# Mutating a minibinder against a Roseimaritima AAA+ ATPase domain-containing protein

The target is an AAA+ ATPase domain-containing protein from Roseimaritima.

Target sequence: MLSLEPTAQRRSGGPPTWRRSNPFATRFIRPGARGFVARHTADPIPDSDLIPGPDPARQIEQLAERFEQVRQAAITGPHGNGKTTLLHSLLPLLRQRFSPIHMWRLNRGERPPAALLAQVVRCNPERLLIIDGFEQLPRVLRYSIVRWMRWRSGRLLVTSHGPVSGLPTLWQAAVPHALARRLTLELLAEYEDFRDTMMACFEEHWQRGQRNLRDLWFAMYDDFERHRLA

Starting binder sequence: DDEDYLRRNPDNIFVFPFLIDDGDDDDARYRVYIFYFHDDGSLTLLRRFQLRGDDLYDVYLKIDRFIDDDDDDDFFDFLFN

This is the structural model for those sequences.
């Protein structure tokens, strides 16, 4: 019986430890969660963490050169893995090569603006259309945009959670281990007694190849439940 | 054969709706063409039909919903009915 410990729950103003929320519950790991968003937005991801290596600026230049050659491409990776930050790093270089640039951000559940579809219809080789969140569009519309713009020699750069049919992948975002570790520690900030055990679970999932933080944290939900019931 | 080739290249379709009747009651009619885009730049017409929708995006949504997200075979059955 998970009965309440009367002294801990009622007199202290909080529930007993065994009734406290799981730190990996959906309300804490989704975008917009109070503690997660506030901490995450205070420390922007530097370019060196997005593109590891001795010369990140050179690698960004190489990506821009590759995009110019392919004219249509996707930046892929899970939400929150720096796709928008990479776009911002590429944008000054792309402006040297293309004008005008039209950039649209599509959010879940939002109808795309009619102006976006008009820009697809009127595409040409001189302008660049950027669609951040391409996966938010219906499948048949995605196919049609890719094919129409290719036929018109239009230039298209999109971000998506995974590979986009008909587009080469310019860059695939991976979550850097350091960022994933830092965010996981932040979720555990008020759970010091479980921190070392849970970080061992995190490292085990990471070693097995898990790179989707949401799925990793869903698995850690179960890990936390197992350890607090032991 | 055309169905086998399309199943191997399902992203080569192009859906092209045209407004044909704007209607007074917010229920416009569109003529929809679905083409298969070959590698040499030629097009094959797969289907032609009419569809009502609020606007162009709604027409794309209705076509997308007709195709079960988890069952590509329904999409190909629609194309080759």
């Amino acid at each position: 019986m998970l009965s309440l410990e009367p002294t801990a729950q009622r007199r202290s103003g909080g529930p007993p430890t065994w009734r406290r929320s799981n730190p990996f519950a959906t309300r804490f790991i989704r975008p917009g969660a109070r503690g997660f968003v506030a901490r995450h937005t205070a420390d922007p991801i530097p370019d060196s963490d997005l593109i590891p290596g001795p010369d990140p600026a050179r690698q960004i230049e190489q990506l821009a050169e590759r995009f110019e050659q392919v004219r249509q491409a996707a930046i892929t990776g899970p939400h929150g893995n720096g796709k928008t930050t990479l776009l911002h790093s590429l944008l000054p270089l792309l402006r040297q090569r293309f004008s005008p640039i039209h950039m649209w951000r599509l959010n879940r559940g939002e109808r795309p603006p009619a102006a976006l579809l008009a820009q697809v219809v009127r595409c040409n080789p001189e302008r660049l259309l950027i669609i951040d969140g391409f996966e938010q569009l219906p499948r048949v519309l995605r196919y049609s945009i890719v094919r129409w713009m290719r036929w018109r020699s239009g230039r298209l750069l999109v971000t998506s959670h995974g590979p986009v049919s008909g587009l080469p992948t310019l860059w695939q975002a991976a979550v850097p281990h350091a960022l994933a570790r830092r965010l996981t520690l932040e979720l555990l900030a008020e759970y010091e007694d479980f921190r070392d055990t849970m970080m061992a679970c995190f490292e085990e999932h990471w070693q097995r190849g898990q790179r989707n933080l949401r799925d990793l944290w869903f698995a850690m939900y179960d890990d936390f439940e197992r350890h607090r019931l032991a | 054969d055309d169905e086998d080739y399309l199943r191997r290249n399902p992203d080569n379709i192009f859906v092209f709706p045209f407004l044909i009747d704007d209607g007074d009651d917010d229920d416009a009619r569109y003529r929809v063409y679905i083409f298969y885009f070959h590698d040499d730049g030629s097009l094959t017409l797969l289907r032609r039909f009419q569809l009502r929708g609020d606007d162009l995006y709604d027409v794309y949504l209705k076509i997308d919903r007709f195709i079960d997200d988890d069952d590509d075979d329904d999409f190909f059955d629609f194309l080759f009915n």

All structures here are computed rather than measured, so read every effect on binding as a prediction.

## L61E

As a result of L61E, in the binder's second helix, predicted affinity holds. Glu61 rests against the target's Pro138 as leucine did, so this contact seems not to need a fully hydrophobic side chain. The binder's Tyr57 trades the target's Arg111 and Pro138 for Pro113 and Leu117. The starting design remains the running best.

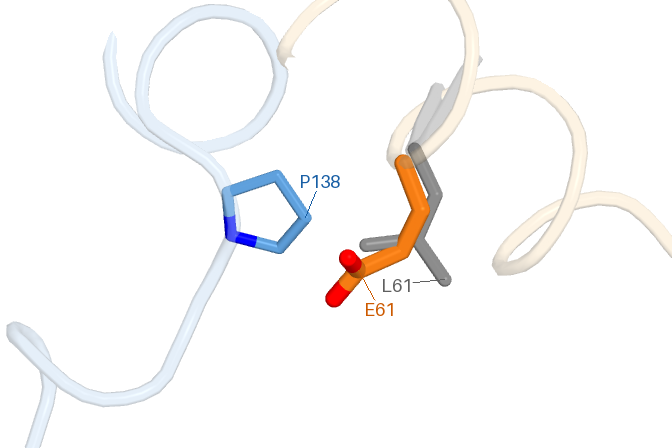
L61E beside the target's Pro138, with the old side chain gray, the new one orange and target residues blue. In every panel, a dashed line is a polar contact in that particular model; the text follows the consensus of the predictions, so the two can differ.

## D11E/D64S

Owing to D11E/D64S, the modeled complex strengthens greatly. In a binder loop, Asp11 formed a salt bridge with the target's Arg147. The longer Glu11 pairs with Arg150 instead, keeps the hydrogen bond to Ser165 and lies against Val146 and Gly166. The binder's Asn12 gains a hydrogen bond to Arg150, and its Phe37 a backbone hydrogen bond to Arg147.

In the second helix, Ser64 preserves aspartate's hydrogen bonds to the backbone of the target's Arg139 and Val140, using a smaller, neutral group. This mutant cannot separate the two contributions, and both mutations enter the running best.

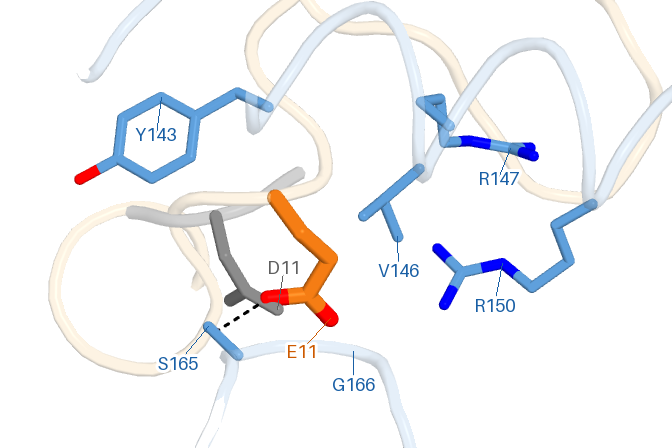
D11E among the target's Tyr143, Val146, Arg147, Arg150, Ser165 and Gly166.

## I67L

Against the target, the I67L mutant is predicted to perform on par with the running best. Ile67, in the second helix, only grazes the target's Arg139 and Val140, while leucine settles against Arg139. Moving the side chain's branch point apparently matters little here, and isoleucine stays.

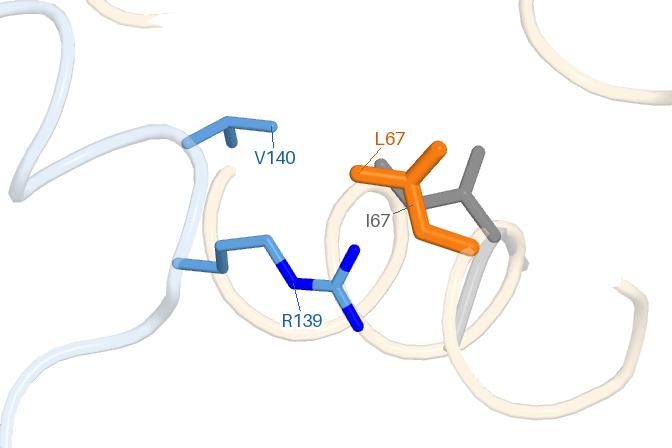
I67L near the target's Arg139 and Val140, with the old binder laid onto the new pose.

## F37N/L61H

With F37N/L61H, predicted affinity falls sharply, and both mutations are dropped. Phe37, on the binder's second strand, lay against the target's Arg147 and Trp151, while Leu61 touched Pro138. The mutant has no reliable pose to inspect. Losing an aromatic ring suited to arginine and tryptophan is a plausible cause, but histidine may contribute.

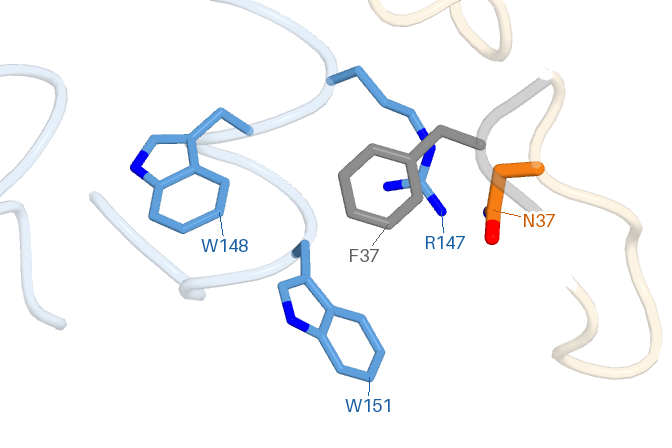
F37N laid onto the earlier pose, beside the target's Arg147, Trp148 and Trp151.

## D54R/L61E

Owing to D54R/L61E, the modeled complex strengthens, and the pair is carried forward. The binder's loop residue Asp54 had no lasting target contact, and Arg54 sits near the target's Arg111, where like charges would ordinarily repel. Glu61 keeps leucine's contact with Pro138, and the binder's Ser64 now lies against Arg139.

These contacts do not readily explain the gain. L61E alone was neutral, which hints at a role for Arg54, but that was in a different background.

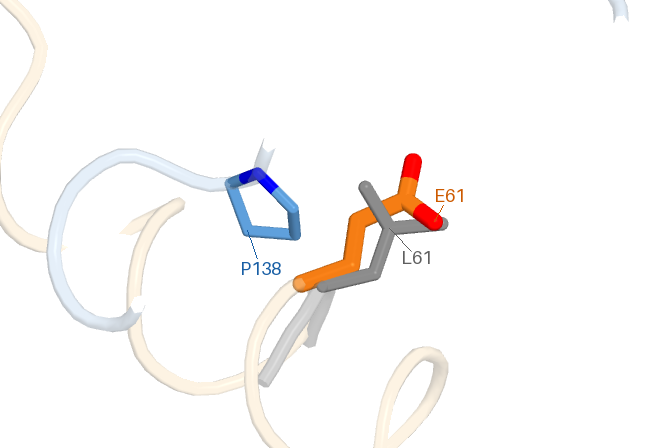
L61E next to the target's Pro138.

## F16M

The F16M mutant is predicted to outperform the running best and takes its place. Neither phenylalanine nor methionine at this first-strand position holds a steady contact with the target. The binder's nearby Ile13 does gain contact with the target's Tyr143, so the more flexible methionine may help indirectly by letting the strand settle.

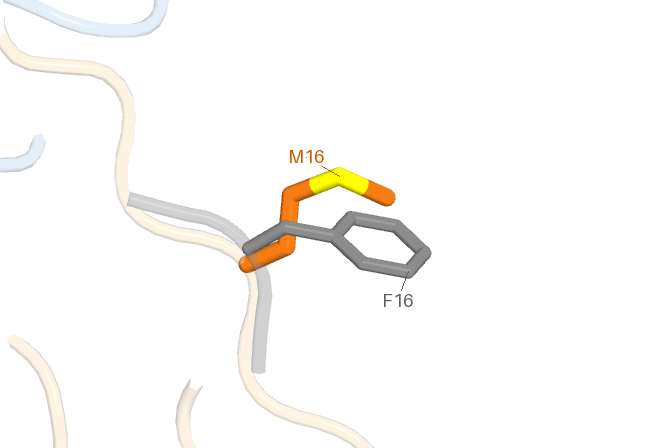
F16M, with no target residue close enough to draw.

## P10A/F37K

As a result of P10A/F37K, predicted affinity drops steeply, and neither mutation is kept. The binder's loop residue Pro10 rested on the target's Tyr143 and Ser165, and Phe37 on Arg147 and Trp151. No dependable pose emerges for the mutant.

Alanine may loosen the loop, while lysine would bring a positive charge toward Arg147. Both mutants lacking Phe37 fare badly, although each carries a second mutation.

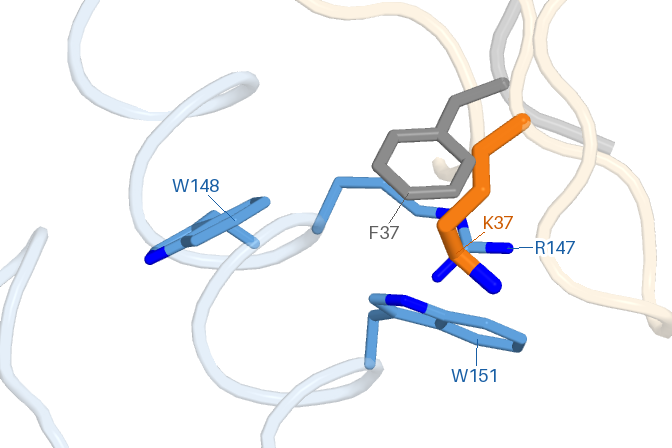
F37K laid onto the earlier pose, beside the target's Arg147, Trp148 and Trp151.

## E11D

Owing to E11D, the modeled complex weakens greatly, so glutamate stays. Asp11 returns to the target's Arg147, giving up the salt bridge to Arg150 and the hydrogen bond to Ser165. The binder's Phe37 and His38 also lose their backbone hydrogen bonds to Arg147.

This reversal isolates position 11 and shows that charge alone is insufficient. Glutamate's extra methylene probably lets it reach Arg150, leaving Arg147 available to the binder's backbone.

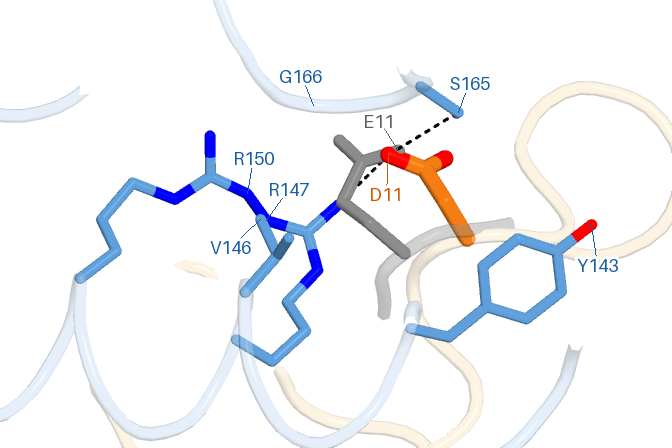
E11D among the target's Tyr143, Val146, Arg147, Arg150, Ser165 and Gly166.

## E11F/D39Q

Against the target, E11F/D39Q is predicted to perform far worse than the running best and is set aside. Phe11 occupies much the same site as glutamate and touches the target's Arg150, but cannot form a salt bridge. In another binder loop, Asp39 brushed the target's Arg147 and Trp151, whereas Gln39 makes no lasting contact.

The backbone hydrogen bonds from the binder's Phe37 and His38 disappear again. Removing acids from this arginine-rich patch probably costs more than the ring supplies.

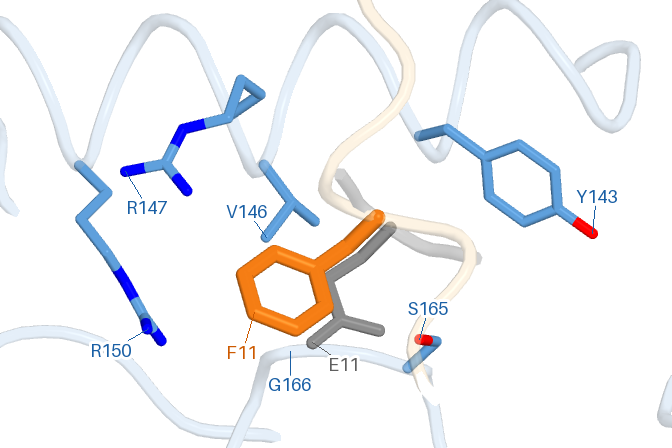
E11F near the target's Val146, Arg150, Ser165 and Gly166, with the old binder laid onto the new pose.

## E11Y/D55A

As a result of E11Y/D55A, predicted affinity decreases sharply, and the pair is discarded. The binder adopts a different pose, with Tyr11 against the target's Arg139 instead of Arg150. Ala55, in the loop before the second helix, loses aspartate's salt bridge to the target's Arg111. Both acids may help position the binder, but their effects are entangled here.

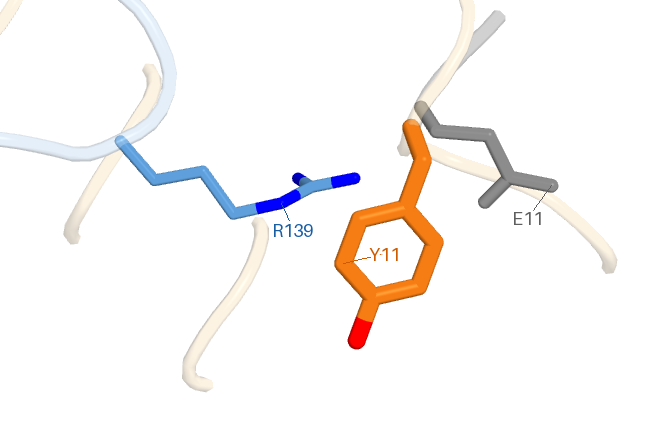
E11Y by the target's Arg139, with the old binder laid onto the new pose.

## D40P/F75A

With D40P/F75A, the modeled complex becomes much weaker, and the running best stands. The binder's loop residue Asp40 only skimmed the target's Trp151, and Phe75, in the third helix, only skimmed Val140. Neither replacement holds a target contact.

Elsewhere, the binder's Glu11 loses its salt bridge to Arg150, and Phe37 its backbone hydrogen bond to Arg147. A constrained loop or a loss of internal packing could be disturbing the interface from a distance.

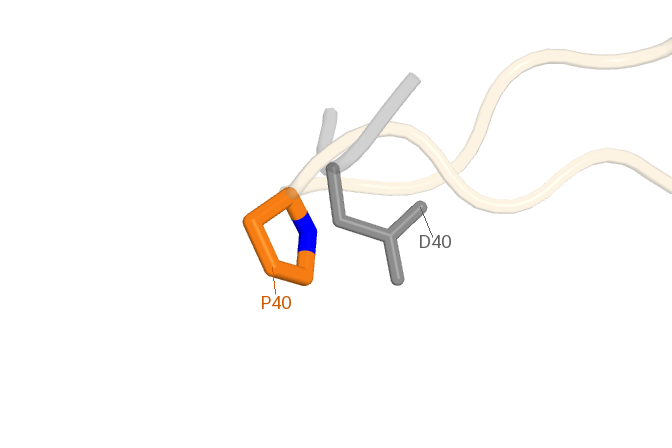
D40P, with no target residue near enough to draw.

## D55E

The D55E mutant is predicted to perform far below the running best and is not kept. Despite having the same charge, Glu55 loses aspartate's salt bridge to the target's Arg111. The pose shifts: the binder's Met16 meets the target's Val121 and Ser144, while its Pro10 leaves Tyr143 and Ser165. The lengthening that suits position 11 seems to spoil the geometry here.

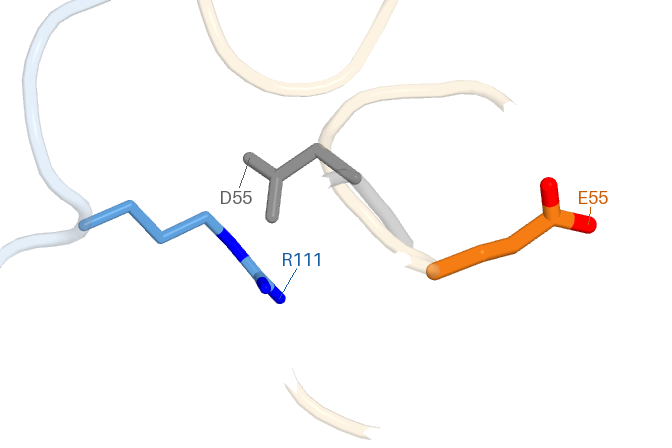
D55E beside the target's Arg111.

## G41F

As a result of G41F, predicted affinity decreases, so glycine stays. Gly41, on the binder's third strand, hardly reaches the target's Trp151. Phenylalanine lies against Arg147, Arg150 and Trp151, and the binder's Asp39 gains a salt bridge to Arg147.

However, the binder's Glu11 loses its salt bridge to Arg150, and Asn12 its hydrogen bond to Arg147. The ring appears to add packing at the expense of more valuable polar interactions.

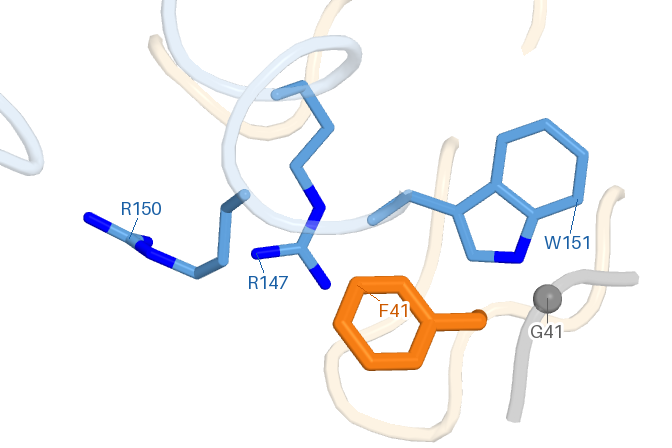
G41F against the target's Arg147, Arg150 and Trp151.

## D55E/E61Q

Owing to D55E/E61Q, the modeled complex weakens greatly, and both mutations are dropped. Glu55 again fails to hold the target's Arg111, and Gln61 loses glutamate's contact with Pro138. The pose shifts, bringing the binder's Met16 onto the target's Ser144 and Trp148. D55E alone causes a similarly large loss, so this says little about glutamine.

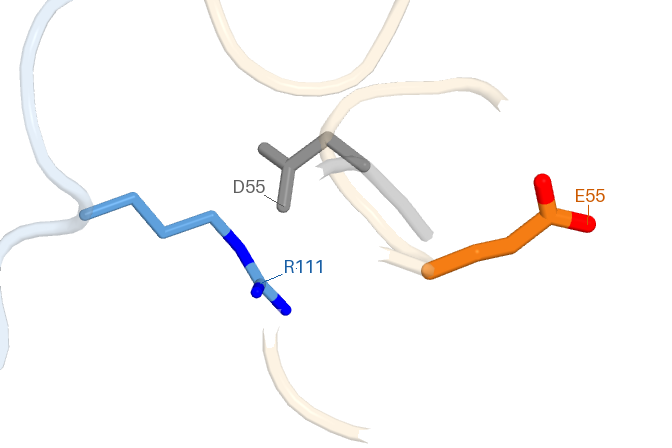
D55E near the target's Arg111.

## E11Y/F14L

Against the target, E11Y/F14L is expected to do far worse than the running best and is left behind. Tyr11 keeps glutamate's contacts with the target's Val146, Ser165 and Gly166, but lacks the salt bridge to Arg150 and the hydrogen bond to Ser165. On the first strand, Leu14 touches the target's Ser144 and Trp148 as phenylalanine did.

The binder's Phe37 and His38 lose their backbone hydrogen bonds to Arg147. This echoes other replacements of Glu11, though leucine may share responsibility.

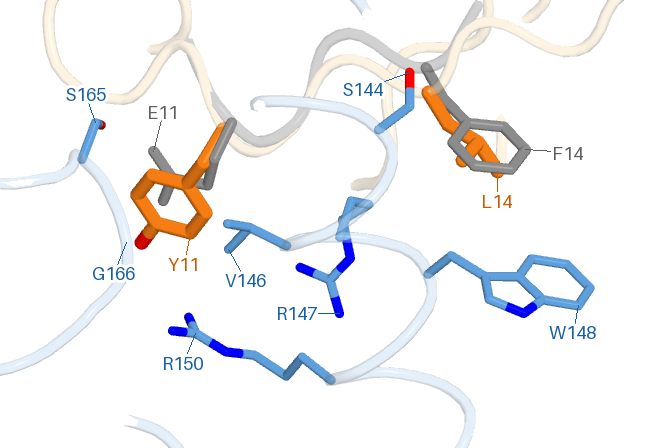
E11Y/F14L with the target's Ser144, Val146, Arg147, Trp148, Arg150, Ser165 and Gly166.

## L56K/I63R

As a result of L56K/I63R, predicted affinity falls steeply, and neither mutation is retained. In the second helix, Leu56 contacted the target's Leu117, and Ile63 its Val140. The mutant cannot be placed with confidence. Positive charges probably suit these hydrophobic partners poorly, especially with target arginines nearby.

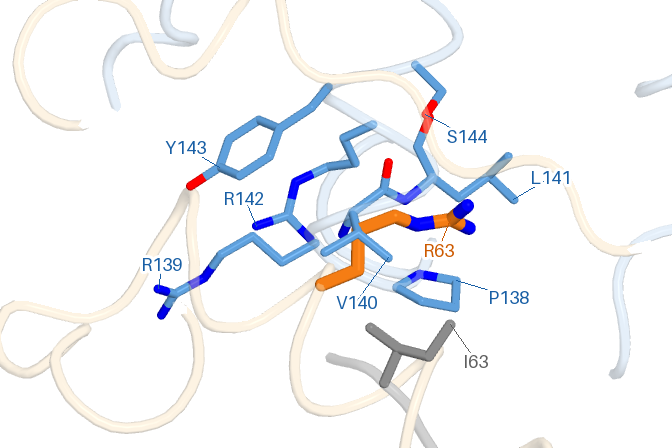
I63R laid onto the earlier pose, beside the target's stretch from Pro138 to Ser144.

## What this target wants from a binder

The best design overall carries D11E/F16M/D54R/L61E/D64S and is predicted to bind far better than the start.

Final binder sequence: DDEDYLRRNPENIFVMPFLIDDGDDDDARYRVYIFYFHDDGSLTLLRRFQLRGRDLYDVYEKISRFIDDDDDDDFFDFLFN

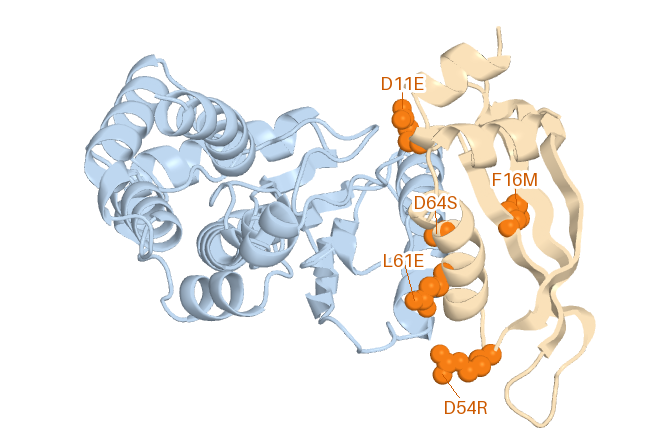
The final complex, with the target pale blue, the binder pale orange and the mutated side chains as orange spheres.

The predictions favor acids of the right length: glutamate at binder position 11 for the target's Arg150 and Ser165, and aspartate at 55 for Arg111. Single mutations support both choices. The binder's Asn12 and the backbone at 37 and 38 add hydrogen bonds around Arg147, while Ser64 bonds to the target's backbone at Arg139 and Val140, and Asp68 pairs with Arg139.

Nonpolar and aromatic side chains supply the packing in the models: the binder's Phe14 on the target's Trp148, Phe37 on Arg147 and Trp151, Leu56 and Tyr57 on Leu117, and Val15, Tyr60 and Ile63 on Val140. Evidence for these comes from paired mutations or contacts alone. Methionine is favored over phenylalanine at 16, while 61 tolerates leucine or glutamate and 67 isoleucine or leucine.

The predictions argue against swapping the two acids' lengths or adding a ring at 41. Less directly, they also discourage aromatics at 11, polar replacements of Phe37 and positive charges at 56 and 63.